Biochemist: Which residue stands out at this site?

Structural biologist: A phenylalanine on one of the target's strands, near leucines and charged side chains. The target is small ribosomal subunit protein uS2c, and the binder is a 63-residue minibinder. Every structure and outcome here is computed, and none is measured.

Biochemist: The target sequence is: MIRAITKGSHDFFKLHDLVKVESLLEARVHFGHKEEMFNGYMRPYIFGKRLGVLILDLDKTASHLRRALDVTAEIAYREGIILFNHQSRQNGHLVEDAAKECGEYASCRRWKSSIFSNSTREFGSITRLPDLVILFSTVGLANKTHEAVIMSSKLLIPTIGICDTNSDPRLVTYPIPGNDDTPESIEHYCKLFKTAVLRGKEKRKEIIDNHGEEFYIRTLDDI

The starting binder is: MTEKERRKRYVKLALLWWKKEGGDDKEEDKKFAMEILGITEEQAEELVNGKTEEELEKVLDEI

A model of the two together, with the target as the first chain:
Amino acid sequence: MIRAITKGSHDFFKLHDLVKVESLLEARVHFGHKEEMFNGYMRPYIFGKRLGVLILDLDKTASHLRRALDVTAEIAYREGIILFNHQSRQNGHLVEDAAKECGEYASCRRWKSSIFSNSTREFGSITRLPDLVILFSTVGLANKTHEAVIMSSKLLIPTIGICDTNSDPRLVTYPIPGNDDTPESIEHYCKLFKTAVLRGKEKRKEIIDNHGEEFYIRTLDDI
Amino acid sequence: MTEKERRKRYVKLALLWWKKEGGDDKEEDKKFAMEILGITEEQAEELVNGKTEEELEKVLDEI
């Protein structure tokens, strides 16, 4: 029964239980920047302030993260190309490893406008446009919006983006309020997004093995 | 869950996390609780003096 498998299911990929406020706290996701660096468009996501540092509302982070994980798994279920992006030399290897472990792609070096036109699919290059870009930080030089967010928006490629308190979330398709500096936070996001990609691929295989390719194709209209 | 109950839960979790990490600060934590929960300084002091989840929950239930 297609409806019992796909339509009406709010947790088709079973990812929502992976996101817990307690785990986000342990990963230091709630730590924003000092109040002086605050971007006013992040105001809906602020819980409070302590020791001059803004504290993010992790209930909202969890809600946004669950939605983003579902989108990620759906793209993987549809055999879409996913690009992980992080311009941090300190944490880039965590993102590269996560992308490799789930069979997707990473761009963690300096962003160049040619990355979408003259790239291959392996080792930092892509031969065609990704279907989703996941940015582990959305702030670029001089605290401006990262060029990858702007370029993806112009190309109508959906973006998932970690938005710290100094971020402008408006161009990010699926913003996630959260810490974008701390290695523990980045590692936590990487584990979640890697898991989402793998479950999307595993669910596709499960559906095909149990119901055949024709049935799988029909589910693509339902999810 | 009401917005007030949600805020109580988050404040509880945050206070416990800061105590666990050794980063708790009585005066700053009182300010945090007062701003978020809209409680008095006396109530905030009673709250931040709690050491365990059960102690914090007991105080929060009275608010």
């Amino acid at each position: 029964m297609i409806r019992a498998i796909t339509k009406g299911s709010h947790d088709f990929f079973k990812l929502h239980d992976l996101v817990k406020v307690e785990s986000l706290l342990e990963a230091r996701v709630h730590f924003g920047h000092k109040e002086e660096m605050f971007n006013g468009y992040m105001r809906p996501y602020i819980f409070g302030k302590r020791l001059g540092v803004l504290i993010l509302d992790l209930d909202k982070t969890a809600s946004h993260l669950r939605r983003a994980l579902d989108v990620t798994a759906e793209i993987a279920y549809r055999e879409g190309i996913i690009l992980f992006n992080h311009q941090s030399r300190q944490n880039g290897h965590l993102v590269e490893d996560a992308a490799k472990e789930c069979g997707e792609y990473a761009s963690c070096r300096r962003w160049k406008s040619s990355i979408f036109s003259n790239s291959t699919r392996e080792f930092g290059s892509i031969t065609r446009l990704p279907d989703l870009v996941i940015l582990f930080s959305t702030v670029g030089l001089a605290n401006k919006t990262h060029e990858a967010v702007i370029m993806s928006s112009k190309l109508l490629i959906p973006t998932i983006g970690i938005c710290d308190t100094n971020s402008d979330p408006r161009l990010v398709t699926y913003p996630i309020p959260g810490n974008d500096d701390t290695p523990e936070s980045i590692e936590h996001y990487c584990k979640l997004f890697k898991t989402a990609v793998l479950r999307g691929k595993e669910k596709r295989k499960e559906i095909i093995d149990n119901h055949g390719e024709e049935f799988y194709i029909r589910t693509l209209d339902d999810i | 869950m009401t917005e007030k109950e949600r805020r109580k839960r988050y404040v509880k979790l945050a206070l416990l996390w800061w105590k666990k990490e050794g980063g708790d600060d009585k005066e700053e934590d009182k300010k945090f609780a007062m701003e978020i929960l809209g409680i008095t300084e006396e109530q905030a002091e009673e709250l931040v003096n709690g050491k365990t989840e059960e102690e914090l929950e007991k105080v929060l239930d009275e608010i």

How does I36L change binding?

Structural biologist: It erodes predicted binding sharply. Ile36, on the binder's second helix, rests against that phenylalanine, the target's Phe47. Leucine does too, but binder Val11 and Phe32 lose the ring, so the different branching may disturb the surrounding fit. The start remains the working design.

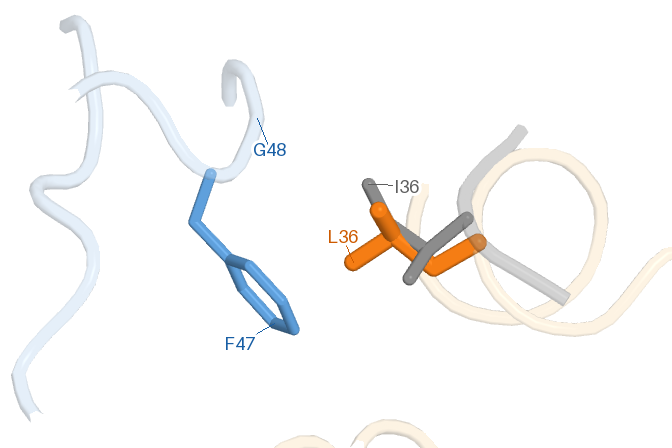
I36L beside target Phe47 and Gly48, with the old side chain gray, the new one orange and target residues blue. Throughout, dashed lines are the polar contacts of just the one model drawn; the discussion ignores those that don't recur across predictions.

Biochemist: The W17F mutant and the working design bind about equally. True or false?

Structural biologist: False; the mutant is predicted to bind better. Trp17, on the first helix, lies against target Leu25, Glu26, Arg28, His30 and Phe31. Phenylalanine keeps those contacts and gives up a hydrogen bond to the Leu25 backbone. The smaller ring may simply fit more comfortably. W17F is carried forward.

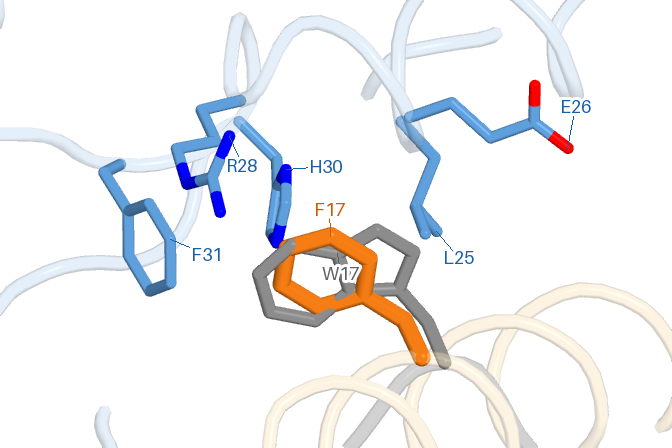
W17F with target Leu25, Glu26, Arg28, His30 and Phe31.

Biochemist: How is binding affected by D29A?

Structural biologist: Very negatively, in the prediction. Asp29, on the second helix, forms a salt bridge with target Arg50, which alanine cannot do. The mutant's placement is too uncertain to read contacts from, but that charge pair plausibly helps anchor the binder.

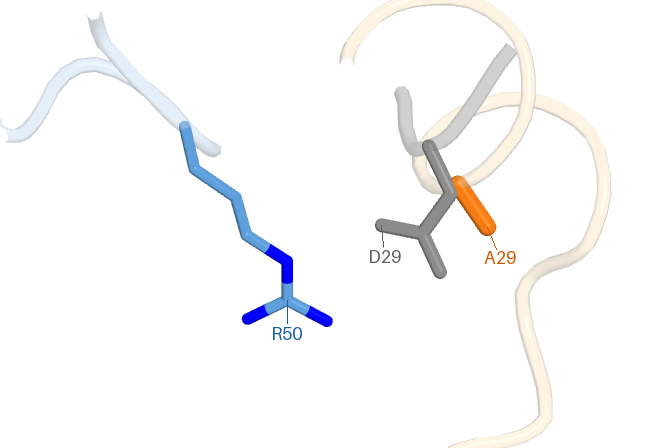
D29A with target Arg50.

Biochemist: Does E21N+I36V undermine what the working design does well?

Structural biologist: No, it is predicted to build on it. Binder Glu21 has a salt bridge with target Arg28, which Asn21 only grazes. Val36 keeps isoleucine's contact with target Phe47, and binder Tyr10 gains one with target Asp57. These changes don't clearly explain the gain, and neither substitution can take sole credit. Both stay.

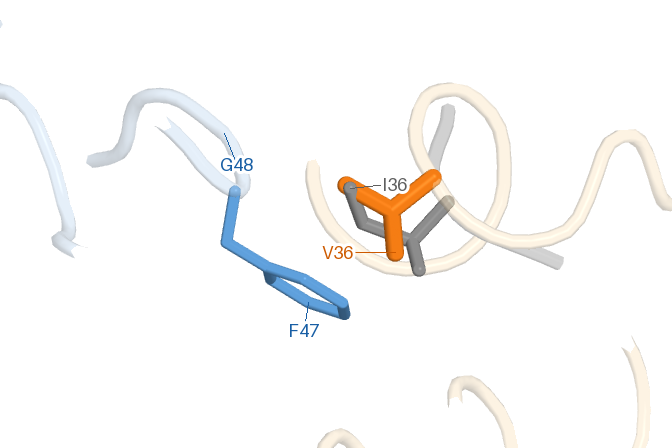
I36V with target Phe47 and Gly48.

Biochemist: If F17L were the only difference, would binding remain the same?

Structural biologist: No, it would be expected to decrease. Leucine holds target Leu25 and Glu26 but loses Arg28, His30 and Phe31, despite some new contacts elsewhere. A flat ring seems better at spanning this loop, so Phe17 stays.

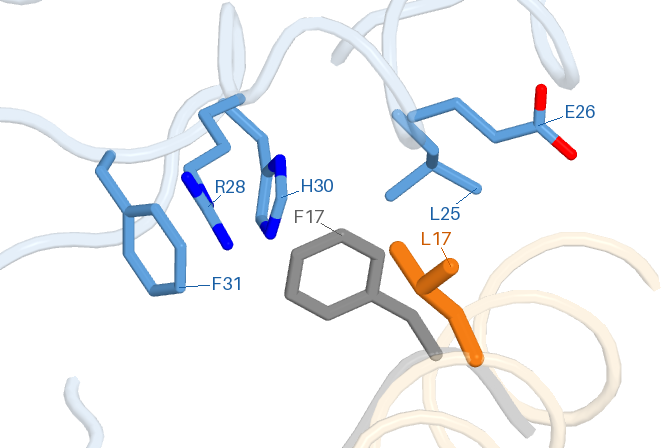
F17L with target Leu25, Glu26, Arg28, His30 and Phe31.

Biochemist: Briefly, what does Y10F+L13K do?

Structural biologist: It erodes modelled binding severely. Both sit on the first helix. Without its hydroxyl, residue 10 still meets target Phe47, Ile55 and Leu58, but loses Asp57 and a hydrogen bond to the Leu56 backbone. Leu13 leans on target Glu22, whereas lysine just skims it, Val21 and Leu25. Binder Val11 and Phe32 also leave Phe47. Either substitution could be responsible, and neither is kept.

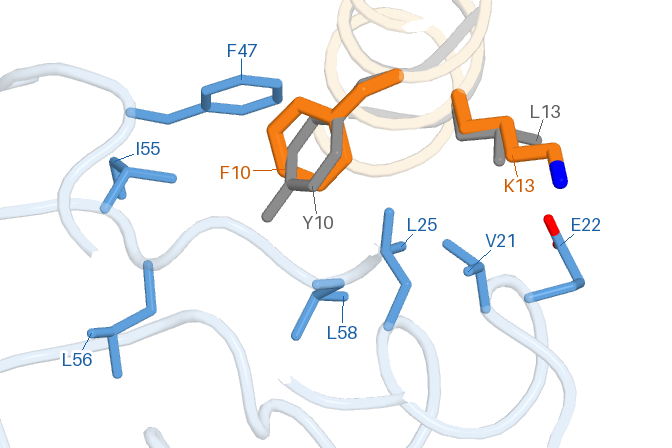
Y10F+L13K with target Val21, Glu22, Leu25, Phe47, Ile55, Leu56 and Leu58.

Biochemist: True or false: A14Y binds about as well as the working design?

Structural biologist: False; it is predicted to bind better. Ala14, on the first helix, hardly reaches target Leu25. Tyrosine settles among Leu25, His30, Phe47, Ile55 and Leu58, and hydrogen bonds to the backbone of Leu56 and Leu58. It appears to fill a largely greasy hollow while satisfying its polar groups. Binder Tyr10 trades its Leu56 hydrogen bond for one with target Asp59, which loses a salt bridge to binder Arg9. A14Y joins the working design.

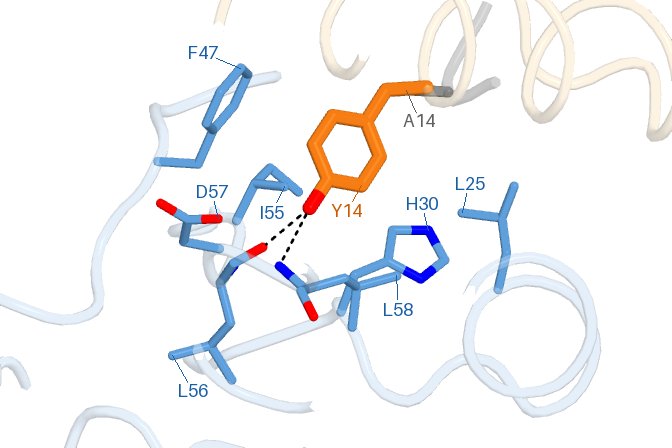
A14Y with target Leu25, His30, Phe47 and Ile55 through Leu58.

Biochemist: How does L13I+E35D affect binding?

Structural biologist: It doesn't, really, by the prediction. Ile13 sits more firmly against target Val21 and Leu25 than leucine does, while shortening Glu35 on the second helix removes a faint contact with target Lys49. A hydrogen bond that binder Asn21 now makes to target Arg28 also goes. Small effects may cancel, and the pair is not adopted.

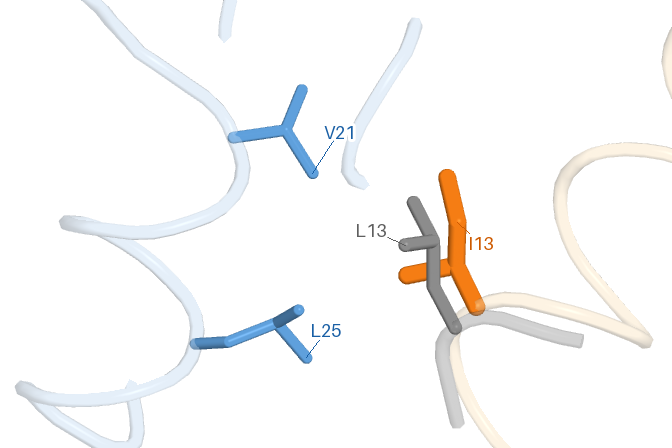
L13I with target Val21 and Leu25.

Biochemist: Does F17W undercut the working design?

Structural biologist: Yes, predicted binding falls. Tryptophan regains target Glu26 and the hydrogen bond to the Leu25 backbone, but binder Tyr14 loses Leu25 and Tyr10 loses target Asp59. The larger ring may crowd its neighbours, although phenylalanine is favored even without Tyr14. Phe17 remains.

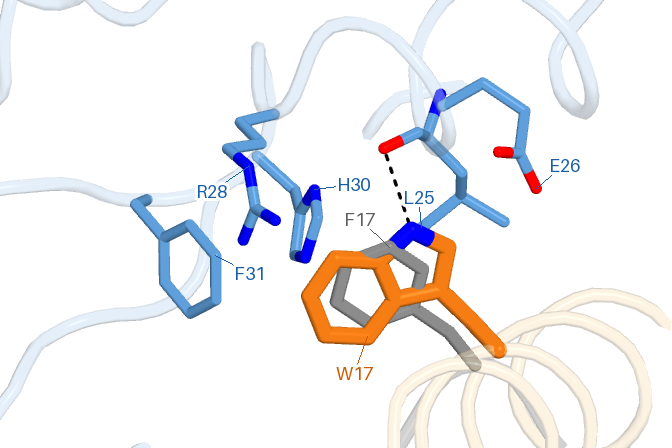
F17W with target Leu25, Glu26, Arg28, His30 and Phe31.

Biochemist: With only R7D+F17V changed, would binding hold steady?

Structural biologist: No, computed binding would drop steeply. Residue 7, on the first helix, just brushes target Phe47 as either arginine or aspartate. Val17 keeps only Leu25, abandoning Arg28, His30 and Phe31. Binder Lys20 and Asn21 also lose their links to target Glu26 and Arg28. The missing ring is a likely cause, given F17L, but R7D may contribute. Both are dropped.

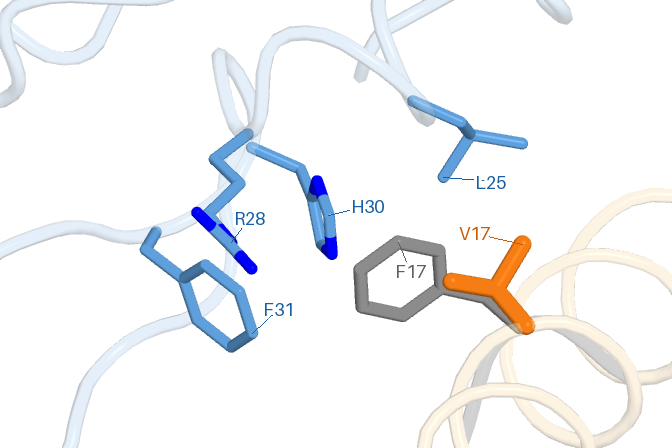
F17V with target Leu25, Arg28, His30 and Phe31.

Biochemist: In short, how does K20D change binding?

Structural biologist: It leaves predicted binding about as is. Lys20, near the end of the first helix, forms a salt bridge with target Glu26, and aspartate finds no lasting partner. That bridge seems dispensable, perhaps because water competes for exposed charges. The working design keeps Lys20.

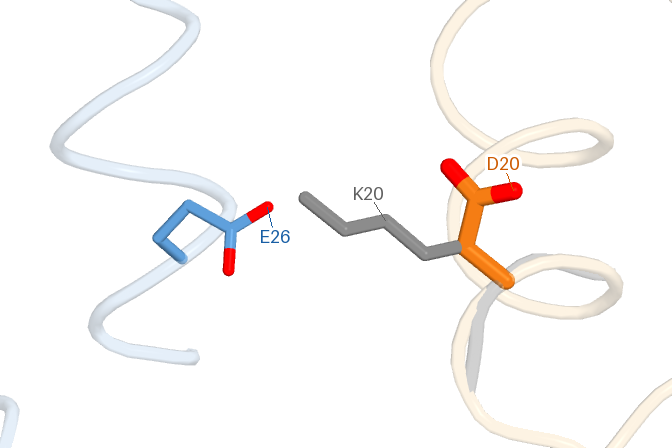
K20D with target Glu26.

Biochemist: R7M and the working design bind about equally. Is that true?

Structural biologist: True, about equally in the model. Methionine lies against target Phe47, which arginine scarcely meets. The ring already has several binder partners, so another may add little. Arg7 stays.

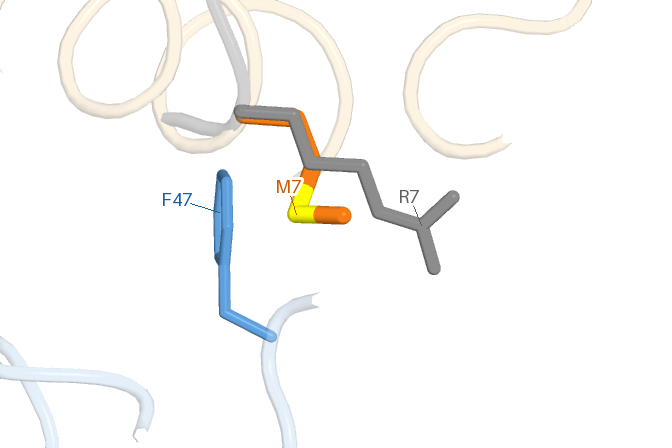
R7M with target Phe47.

Biochemist: How is binding affected by K20E+V36K?

Structural biologist: Negatively, and by a large predicted margin. Glu20 loses the salt bridge to target Glu26. Lys36 retains valine's contact with target Phe47 and hydrogen bonds to its backbone, but binder Glu28 loses a hydrogen bond to target Leu51's backbone, and binder Phe32 loses target Ile55. Since K20D is tolerated, I suspect the long, charged Lys36, though this pair cannot prove it. Neither is kept.

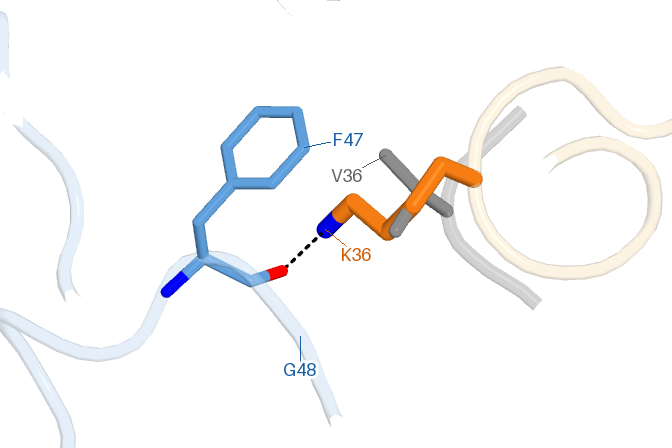
V36K with target Phe47 and Gly48.

Biochemist: Does F32I undermine the working design?

Structural biologist: Yes, heavily, according to the prediction. Phe32, on the second helix, covers target Phe47, Gly48 and Ile55. Isoleucine keeps Phe47 but exchanges the others for Lys49 and Arg50. Binder Tyr10 and Tyr14 also lose target Asp59 and Leu25, respectively. A broad ring probably lies better across these strands, and Phe32 is retained.

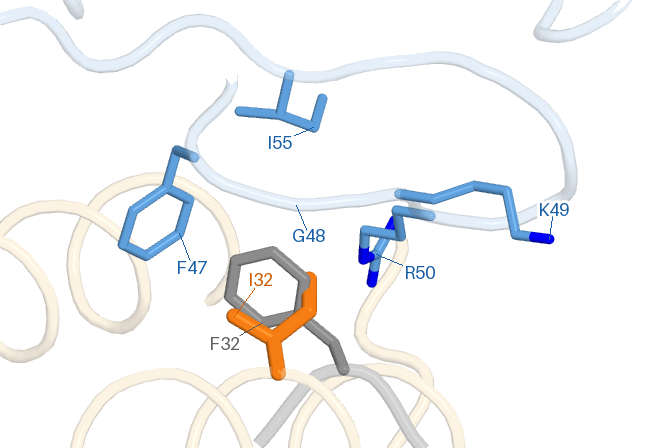
F32I with target Phe47 through Arg50 and Ile55.

Biochemist: If N21L were the sole change, would binding be the same?

Structural biologist: No, it is expected to decrease greatly. Asn21, at the end of the first helix, hydrogen bonds to target Arg28. Leucine cannot, and makes only glancing contact. The binder's tyrosines again lose Asp59 and Leu25. A polar group seems to suit this charged neighbour, so Asn21 stays.

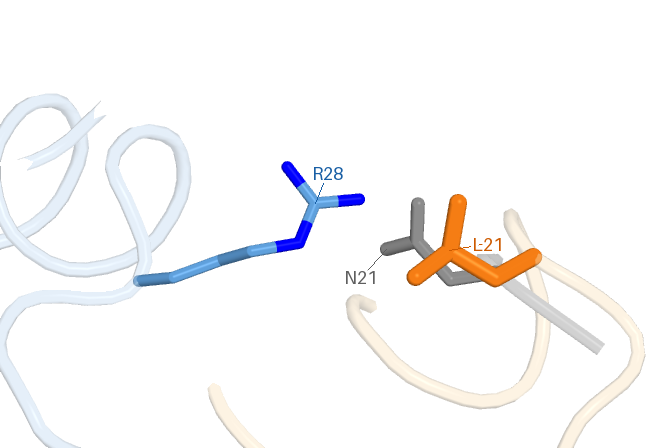
N21L with target Arg28.

Biochemist: What does V36D do to binding?

Structural biologist: It erodes predicted binding. Aspartate still touches target Phe47, and binder Arg7 gains a hydrogen bond to that residue's backbone. However, a carboxylate against an aromatic ring probably sheds water for little return. Val36 remains.

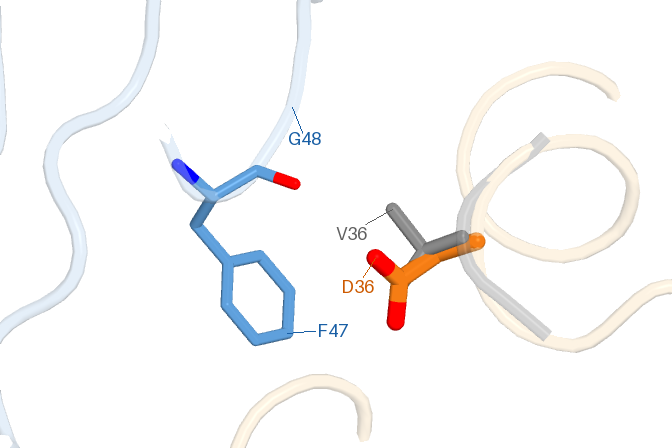
V36D with target Phe47 and Gly48.

Biochemist: Which design is best overall?

Structural biologist: The one carrying A14Y+W17F+E21N+I36V. It is predicted to bind far better than the start, with a confidently modelled interface. Its sequence is: MTEKERRKRYVKLYLLFWKKNGGDDKEEDKKFAMEVLGITEEQAEELVNGKTEEELEKVLDEI

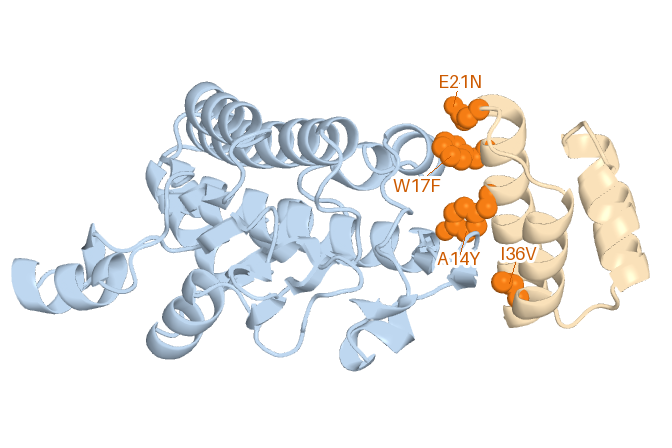
The final complex, with the target pale blue, the binder pale orange and side chains that differ from the start as orange spheres.

Biochemist: What does this target want from a binder?

Structural biologist: The predictions favor an aromatic core on the binder. Tyr14 fills the hollow between target Leu25 and Phe47, Phe17 spans the loop around His30, and Phe32 covers Phe47 and Ile55. Tyr10 adds packing and a hydrogen bond, though its role is not isolated. Position 36 suits a compact hydrophobic residue such as valine.

Around that core, they favor Asp29 facing target Arg50 and a polar residue at 21 facing target Arg28, while positions 7 and 20 tolerate some change. They disfavor aliphatic replacements at 17 and 32, tryptophan at 17, leucine at 21 or 36, charge at 36 and removing the carboxylate at 29.